The target is a DUF7352 domain-containing protein from Deinococcus cavernae.

Target sequence: MPHILTEHPLNLDEPTQLRLPSGARVVNITVQHKNGAQTPILVVRSDRQERRSSVPRTFILVTPGQDVPEAAKYLGLLSAPWLHRHVLEVM

Starting antibody Fv, numbered sequentially along each chain: VH: EVQLVQSGAEVKEPGSSVKVSCKASGGTFSDYPISWVRQAPGQGLEWMGVILPKKGDTNYAQKFQGRVTITADESTTTVYMELSSLRSDDTALYYCARSLEEFLDYYPPGDGFDPWGQGTLVTVSS VL: AIRMTQSPSSLSASVGDRVTITCRASQSYYIKVNWYQQKPGKAPKVLIYGTSNLQSGVPSRFSGSGSGTDFTLTISRLQPEDFATYYCQQTRDGKTSFGGGTKVEIK

Folding the sequences together gives this model.
């Protein structure tokens, strides 16, 4: 049963809207380090056969002390010297 | 009380590089981020970048990415800023400044600067 | 990075006046703003940190407030030593930006 992994940059200061295959699962969050920049990355696992059906999904990065929407799923913490953000999916 | 003492004024030709030093008198800045901020004559403050002196990690303003290099020497409690490919609009006072907050695991949001160095005038002749 | 738009760029005031300086951030996510005073020939000096906290040794006539994108520095009773240039500043994600400055001059 083939699944695929895809990587998606996330916006630091505004919501990130992605169109992902139906049933896609966030399996990791990480930081890409390139040219002195630190970019938050969402790693998604999906069924290869579901690639043609897509649904909109919205992700936000928040700082400590910032209000969190009640209908949000916590995905984890990205922590690096120049990037410290909690990642959530807005449901 | 920690003071930041910078190297003396410099006059440079276009296309050259300048390296300004910033030494902590008091010897206790290695746990604090150190930023470089410049101010052209009659102009406002412009942040250039920051270093974590202990680990050497740096973060630069996009405008200066590729031209600025910030380094630290913990043994002498000194931070350096080198700016290459100088042009006349790089004429400015260059300040180092210590973060208000000690660095733990990440650079804290909302951080400010105290103390500041006295400033180093760099003049790029036309 | 977050841009800070400071206004006014200059103002004239008399001793005893109430002075208000504003900064607007380009983005509305939770930020805190610091305020600095700079006199000619001197390095900037922090007055207010974390939006509203008065730095030790700074007179209580200085106050800061704000939230969201809008922040203010207030001098309640301007003194002769307060004629200077004032800057707002924020830091987020390891990057810093300053407002353009406000020069407070004698009327």
């Amino acid at each position: 049963m083939p699944h695929i992994l895809t990587e998606h940059p996330l916006n630091l200061d505004e919501p990130t809207q992605l169109r992902l295959p139906s049933g896609a699962r966030v399996v990791n969050i990480t930081v890409q380090h390139k040219n002195g920049a630190q970019t938050p990355i969402l790693v998604v696992r999906s069924d290869r056969q579901e690639r043609r059906s897509s649904v909109p999904r919205t992700f936000i990065l928040v700082t400590p002390g910032q209000d969190v929407p009640e209908a949000a799923k916590y995905l984890g913490l990205l922590s690096a010297p120049w990037l410290h953000r909690h990642v959530l999916e807005v449901m | 009380e920690v003071q930041l003492v910078q190297s003396g004024a410099e006059v440079k030709e276009p296309g050259s590089s300048v390296k300004v030093s910033c030494k902590a008198s008091g010897g206790t800045f290695s746990d604090y981020p150190i930023s470089w901020v410049r101010q052209a004559p009659g102009q406002g403050l412009e942040w250039m970048g920051v270093i974590l002196p202990k680990k050497g990690d740096t973060n630069y303003a996009q405008k200066f990415q590729g031209r600025v290099t910030i380094t630290a020497d913990e043994s002498t409690t000194t931070v350096y800023m080198e700016l290459s490919s100088l042009r006349s609009d790089d004429t400015a006072l260059y300040y180092c400044a210590r973060s208000l907050e000690e660095f733990l695991d990440y650079y804290p949001p909302g951080d400010g600067f105290d103390p500041w160095g006295q400033g180093t005038l760099v003049t790029v002749s036309s | 990075a977050i841009r800070m738009t400071q206004s006014p760029s200059s103002l004239s005031a008399s001793v005893g006046d109430r002075v208000t300086i504003t900064c607007r951030a380009s983005q509305s996510y939770y930020i805190k703003v610091n305020w600095y005073q700079q006199k000619p020939g001197k390095a900037p000096k922090v007055l207010i940190y974390g939006t509203s906290n008065l730095q030790s040794g700074v007179p209580s006539r200085f106050s800061g407030s704000g939230s969201g994108t809008d922040f203010t520095l207030t001098i309640s009773r301007l003194q002769p030593e307060d004629f200077a240039t004032y800057y707002c500043q924020q830091t987020r994600d390891g990057k810093t930006s300053f407002g353009g400055g406000t020069k407070v001059e004698i009327k």

All structures and outcomes described here are computed predictions, not experimental measurements.

## Variant 1: Tyr30 and Asp93

Swapping light-chain Tyr30 to His and Asp93 to Trp ranks worse than the starting design, which remains the parent sequence. Tyr30 originally rests against target Gln66, while Asp93 forms a salt bridge with target Arg85 despite sitting near the like-charged target Asp13. Tryptophan cannot keep that bridge, a possible cost, but the variant has no reliable pose to confirm it.

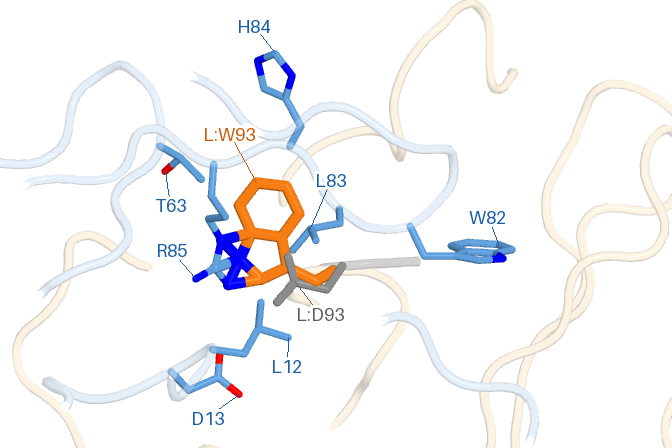
Light-chain Asp93 to Trp near target Asp13, Trp82 and Arg85, with the old side chain gray, the new one orange and target residues blue. These views use one predicted model apiece and draw its polar contacts as dashes; some don't hold up in repeat predictions, and the text doesn't count them.

## Variant 2: Phe103 and Asp93

Heavy-chain Phe103 to Gly with light-chain Asp93 to Thr ranks lower. Glycine deletes the ring that lies against target Pro81, and threonine removes the charge paired with target Arg85. Either loss could matter, and the new contacts cannot be placed with confidence.

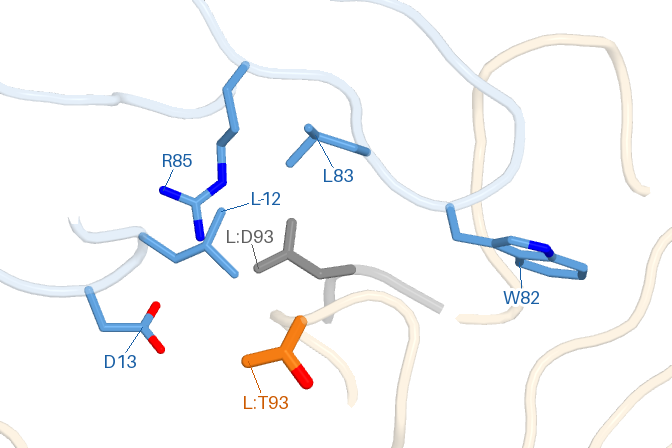
Light-chain Asp93 to Thr, laid onto the parent sequence's pose, near target Asp13 and Arg85.

## Variant 3: Asn59

The modelled interaction gets weaker on swapping heavy-chain Asn59 to His. Asparagine sits against target Trp82, and a rigid, polar ring may fit that space less well, although the resulting pose is uncertain.

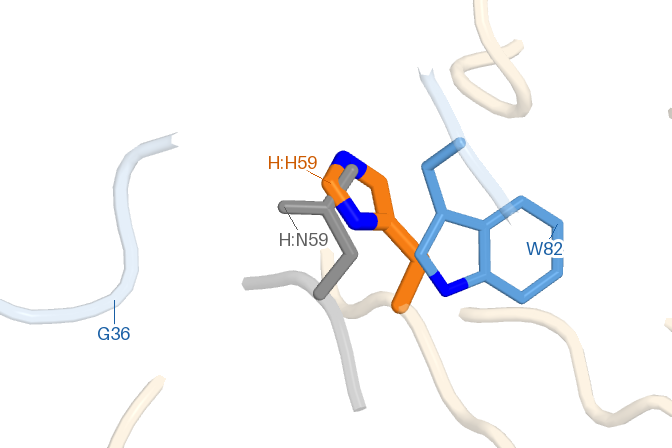
Heavy-chain Asn59 to His beside target Gly36 and Trp82.

## Variant 4: Lys54 and Asp57

Together, heavy-chain Lys54 to Ile and Asp57 to Tyr rank worse. In the parent sequence, Lys54 has no lasting contact and Asp57 meets target Trp82. Tyrosine might crowd that tryptophan, but no dependable pose emerges, and neither swap is tested alone.

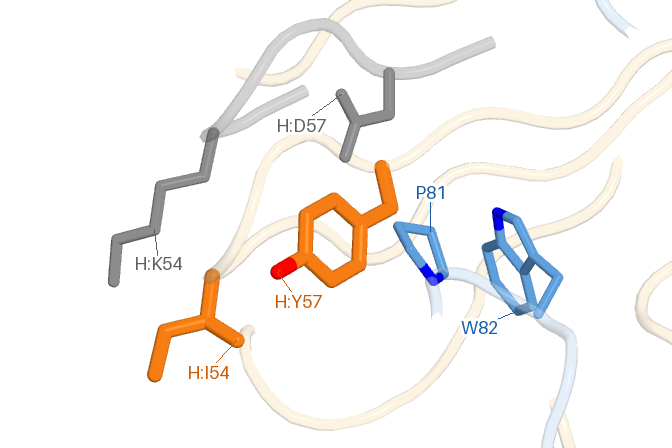
Heavy-chain Asp57 to Tyr and Lys54 to Ile, with target Pro81 and Trp82.

## Variant 5: Asn59 and Tyr106

The variant combining heavy-chain Asn59 to Gln and Tyr106 to Glu ranks lower. One swap lengthens the amide beside target Trp82, and the other replaces the ring against target His84 with a flexible acid. Losing aromatic packing is a plausible cost, though the new arrangement is unresolved.

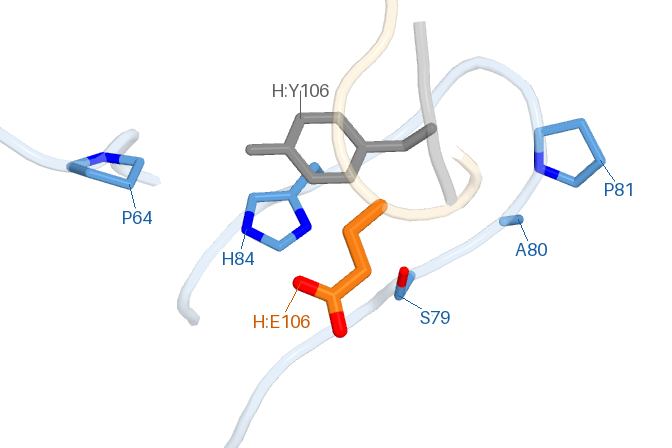
Heavy-chain Tyr106 to Glu near target Ser79, Pro81 and His84.

## Variant 6: Pro33 and Asp105

Heavy-chain Pro33 to Leu with Asp105 to Glu ranks about the same and is not kept. Leu33 reaches target Trp82, where proline has no consistent contact. The acid at 105 goes from grazing target Ala80 and Pro81 to grazing Ser79.

The pose also shifts. Heavy-chain Asp57 meets target Pro81, and heavy-chain Tyr106 leaves target His84 for packing and a backbone hydrogen bond with Ser79. Heavy-chain Tyr107 loses its backbone bond to target Pro81 and its contact with Trp82. These gains and losses appear to cancel.

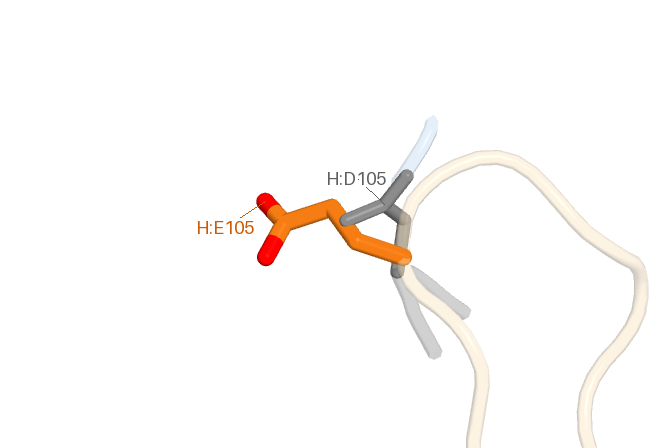
Heavy-chain Asp105 to Glu, with the old binder laid onto the new pose and no target residue close enough to draw.

## Variant 7: Phe103 and Tyr29

With heavy-chain Phe103 to Ser and light-chain Tyr29 to Leu, the modelled interaction gets weaker. Both swaps remove rings, one against target Pro81 and the other against target Asp13 and Glu14. Smaller side chains may cover these surfaces poorly, but the model settles on no clear pose.

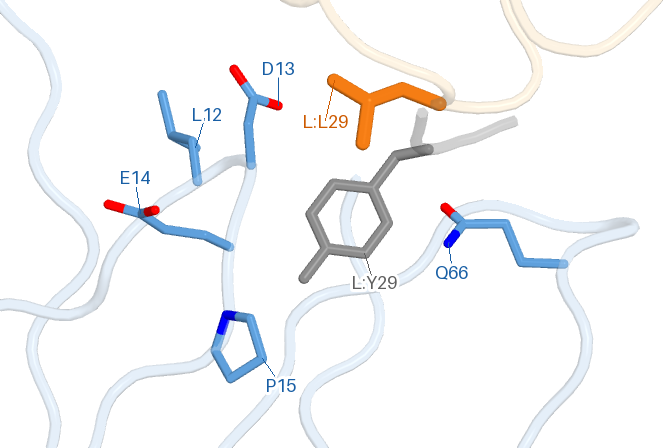
Light-chain Tyr29 to Leu near target Asp13, Glu14 and Gln66.

## Variant 8: Asn59

Heavy-chain Asn59 to Leu ranks better, and this variant becomes the parent sequence. Leucine keeps the contact with target Trp82 and adds Ala37. Similar in size to asparagine but nonpolar, it probably suits the indole ring and methyl group better.

Nearby, heavy-chain Tyr60 gains packing and a backbone-to-backbone hydrogen bond with target Gly36, and heavy-chain Gln65 bonds to the backbone of target Asn35. The light chain gives up some contacts: Tyr29 with target Asp13, Tyr30 with target Gln66, and the Arg92 salt bridge to target Asp13.

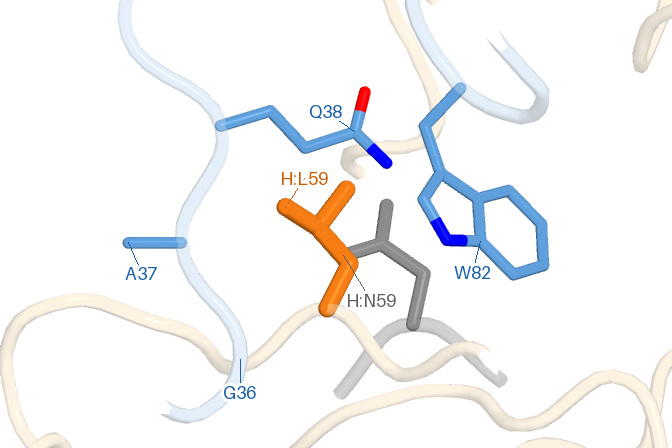
Heavy-chain Asn59 to Leu among target Gly36, Ala37, Gln38 and Trp82.

## Variant 9: Phe103

On its own, heavy-chain Phe103 to Met ranks lower than the new parent sequence. A flexible, still hydrophobic side chain replaces the flat ring against target Pro81. With no trustworthy pose for the variant, contacts do not explain the drop.

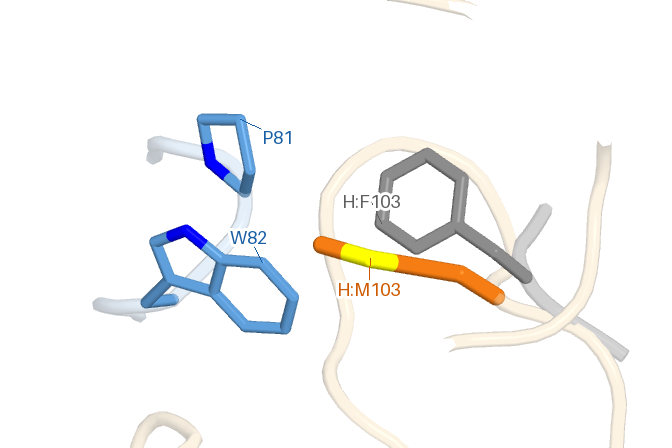
Heavy-chain Phe103 to Met, laid onto the parent sequence's pose, beside target Pro81 and Trp82.

## Variant 10: Leu59 and Tyr106

Pairing heavy-chain Leu59 to Phe with Tyr106 to Leu ranks far worse. Phenylalanine may be too bulky for leucine's place against target Ala37 and Trp82, while position 106 loses the ring that meets target His84. The pose is uncertain, and the large drop cannot be assigned to either swap.

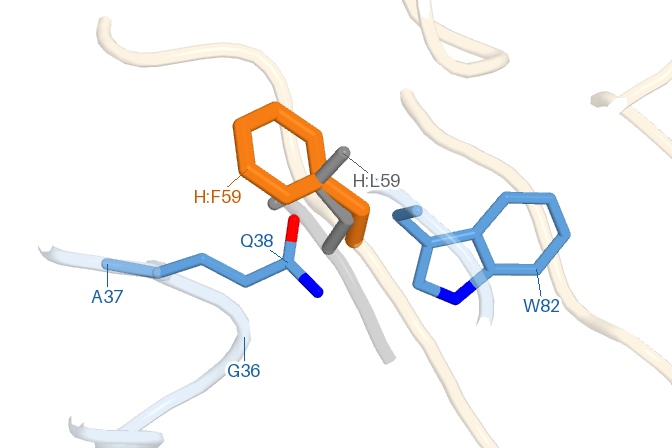
Heavy-chain Leu59 to Phe near target Ala37, Gln38 and Trp82.

## Variant 11: Leu59 and Tyr29

The modelled interaction weakens with heavy-chain Leu59 to Gln and light-chain Tyr29 to His. Glutamine returns a polar amide to the site by target Ala37 and Trp82, which may undo leucine's advantage. Histidine shrinks a ring that by now lies against target Gln66. Neither new side chain can be reliably located.

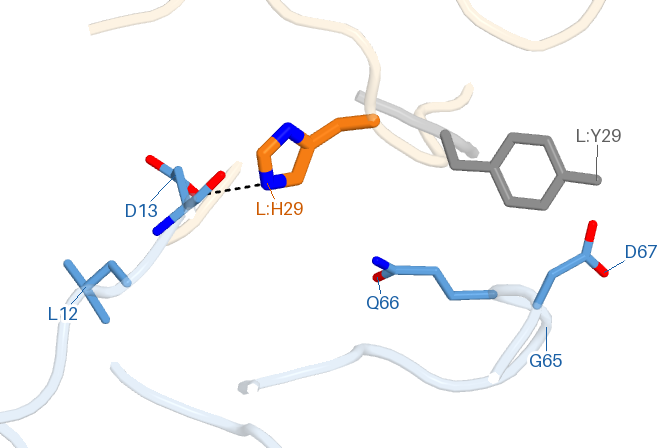
Light-chain Tyr29 to His near target Asp13, Gln66 and Asp67.

## Variant 12: Asp57 and Thr58

Heavy-chain Asp57 to Ile with Thr58 to Gly ranks higher, and both swaps carry forward. Asp57 only brushes target Pro81 and Trp82 in the parent sequence, whereas Ile57 settles against target His33. Position 58 stays in slight contact with target Gly36 and Trp82 and now also skims Ala37. New nonpolar packing could explain the gain, perhaps helped by glycine's backbone freedom, but their contributions are not separated.

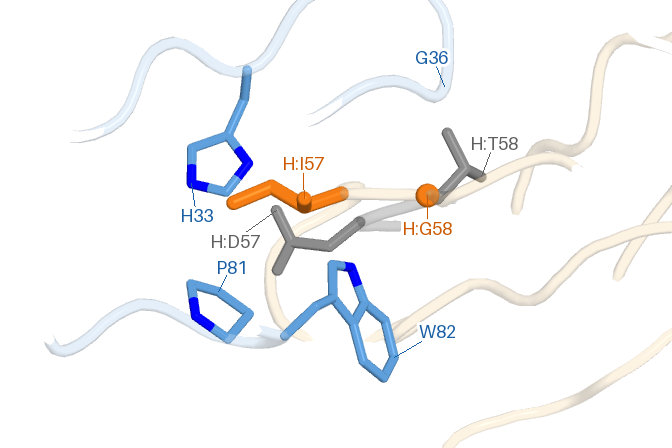
Heavy-chain Asp57 to Ile and Thr58 to Gly, with target His33, Gly36, Pro81 and Trp82.

## Variant 13: Glu102 and Tyr29

With heavy-chain Glu102 to Arg and light-chain Tyr29 to His, the modelled interaction gets stronger, and both join the parent sequence. Position 102 reverses its charge without steadily touching the target in either form, and His29 keeps tyrosine's contact with target Gln66. Heavy-chain Lys55 newly meets target Pro81, but the contacts offer little else to explain the gain. His29 is evidently acceptable here, which suggests that glutamine is the likelier problem in variant 11.

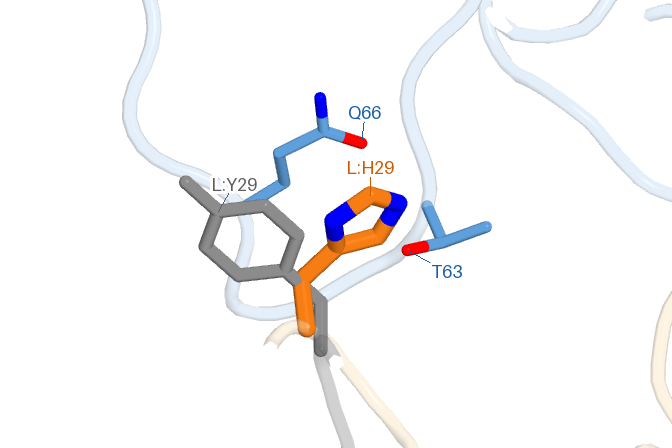
Light-chain Tyr29 to His beside target Thr63 and Gln66.

## Variant 14: Ile51 and Arg92

Heavy-chain Ile51 to Leu plus light-chain Arg92 to Ser ranks worse. Either residue at 51 only grazes target Trp82. Serine gives up Arg92's salt bridge to target Asp13, which is present again in the parent sequence, and heavy-chain Lys55 leaves target Pro81. Losing the bridge may outweigh any relief from repulsion by target Arg85, though that swap is not isolated.

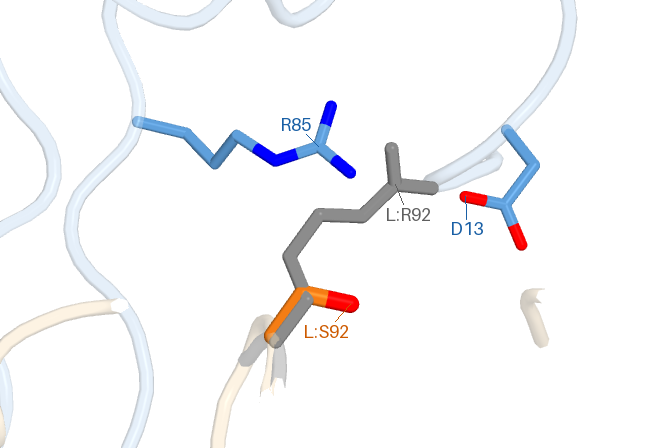
Light-chain Arg92 to Ser with target Asp13 and Arg85.

## Variant 15: Phe103

The ranking is essentially unchanged by heavy-chain Phe103 to Tyr, so phenylalanine stays. Both rings lie against target Pro81, and the added hydroxyl seems to offer little. Heavy-chain Lys55 loses its contact with that proline, hinting that this contact matters little.

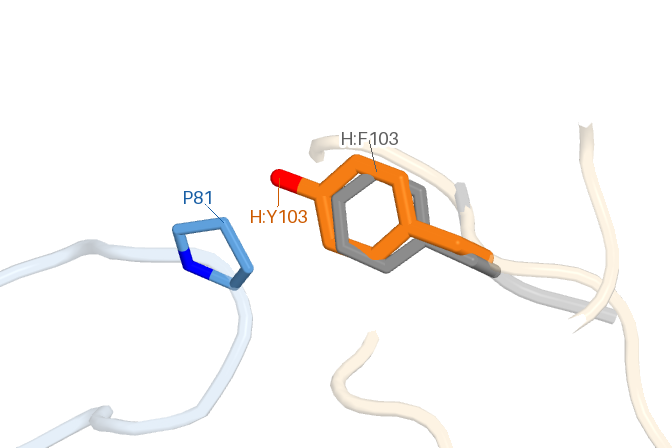
Heavy-chain Phe103 to Tyr beside target Pro81.

## Variant 16: Leu59

Reverting heavy-chain Leu59 to Asn ranks lower. Leucine now spans target Ala37, Gln38 and Trp82, of which asparagine retains only Trp82. Heavy-chain Ile57 also loses target His33, and heavy-chain Lys55 loses target Pro81. Leucine therefore seems to help seat its neighbours as well as making its own contacts.

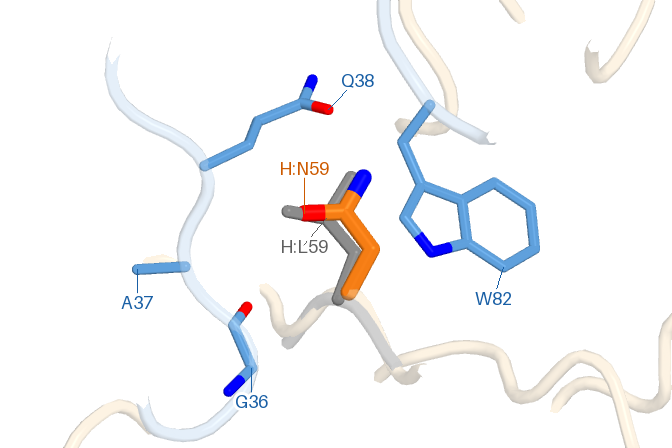
Heavy-chain Leu59 to Asn among target Gly36, Ala37, Gln38 and Trp82.

## Variant 17: Glu101 and Phe103

Swapping heavy-chain Glu101 to Thr and Phe103 to Met ranks better, and both are kept. Neither residue at 101 holds a target contact, and methionine takes over the ring's place against target Pro81. Heavy-chain Ile57 gains target Trp82, while heavy-chain Lys55 leaves target Pro81.

Methionine alone ranks lower in variant 9, so its effect may depend on Thr101 or on the swaps adopted in between. Removing a charge could alter how the loop sits, but the contacts do not establish this.

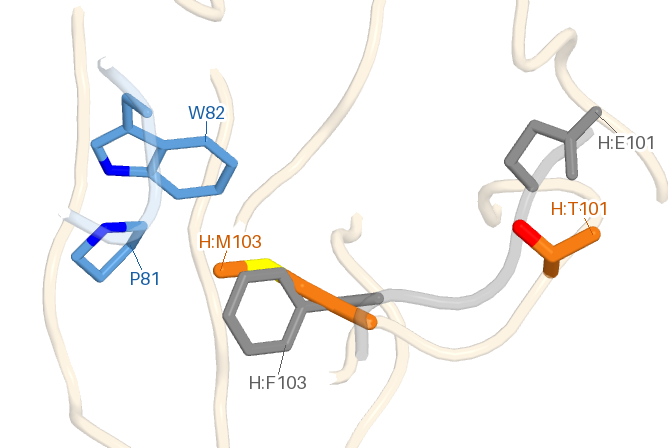
Heavy-chain Phe103 to Met and Glu101 to Thr, with target Pro81 and Trp82.

## Variant 18: Asp105 and Gly94

Heavy-chain Asp105 to Val with light-chain Gly94 to Trp weakens the modelled interaction. Valine loses aspartate's faint contact with target Ala80 and Pro81. Gly94 shares a backbone-to-backbone hydrogen bond with target Trp82, which Trp94 exchanges for packing.

Heavy-chain contacts rearrange too. Ile57 trades packing for a backbone hydrogen bond to target Trp82, and Met103 reaches that same residue. Leu59 loses target Ala37, and Tyr106 moves from target His84 to Ala80. The added bulk may disturb a close fit, although valine could contribute.

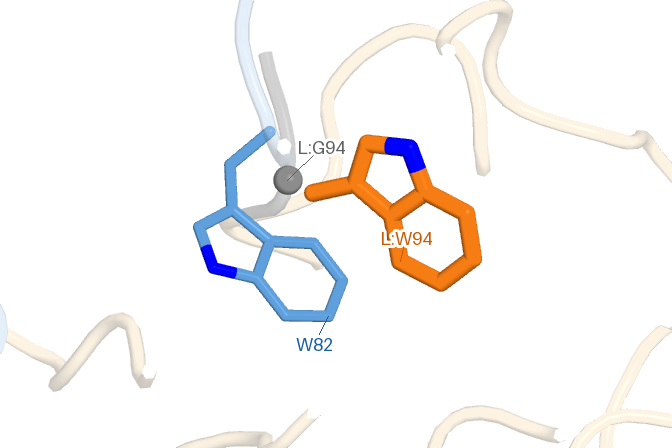
Light-chain Gly94 to Trp beside target Trp82.

## What the predictions favor

Variant 17 is the best design overall and ranks far better than the start, with moderate confidence in its predicted interface. It carries heavy-chain Asp57 to Ile, Thr58 to Gly, Asn59 to Leu, Glu101 to Thr, Glu102 to Arg and Phe103 to Met, plus light-chain Tyr29 to His.

Final sequence: VH: EVQLVQSGAEVKEPGSSVKVSCKASGGTFSDYPISWVRQAPGQGLEWMGVILPKKGIGLYAQKFQGRVTITADESTTTVYMELSSLRSDDTALYYCARSLTRMLDYYPPGDGFDPWGQGTLVTVSS VL: AIRMTQSPSSLSASVGDRVTITCRASQSHYIKVNWYQQKPGKAPKVLIYGTSNLQSGVPSRFSGSGSGTDFTLTISRLQPEDFATYYCQQTRDGKTSFGGGTKVEIK

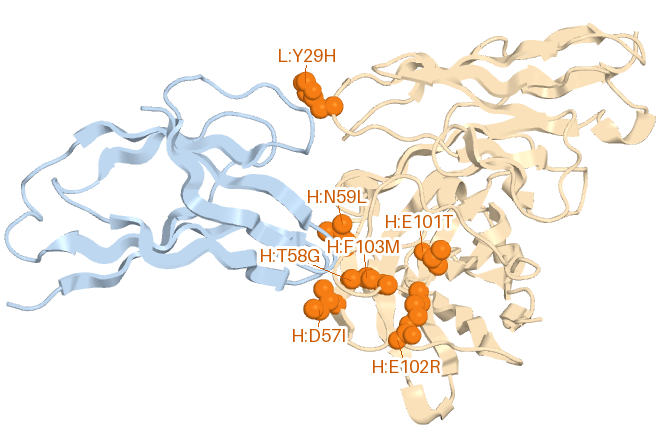
The whole final complex, with the target pale blue, the binder pale orange and side chains that differ from the start as orange spheres.

The predictions favor a largely nonpolar surround for target Trp82, supplied by heavy-chain Pro33, Val50, Leu52, Ile57, Leu59 and Tyr107. Leu59, which also reaches target Ala37 and Gln38, has the clearest support because it is tested alone in both directions. Target Pro81 appears to want a sizeable hydrophobic partner at heavy-chain 103: phenylalanine and tyrosine rank alike, while methionine depends on context.

Around this core, the favored design keeps the backbone hydrogen bonds from heavy-chain Tyr60 to target Gly36, heavy-chain Tyr107 to target Pro81, and light-chain Gly94 to target Trp82. It also keeps a ring at heavy-chain 106 against target His84, and the charges of light-chain Arg92 and Asp93 opposite target Asp13 and Arg85, respectively.

The predictions argue against polar or aromatic residues at heavy-chain 59, very small ones at 103 and loss of the ring at 106. In the light chain, they disfavor removing the charges at 92 and 93 or adding bulk at 94. Most of these cautions come from paired swaps, so they are less certain than the preference for leucine at heavy-chain 59.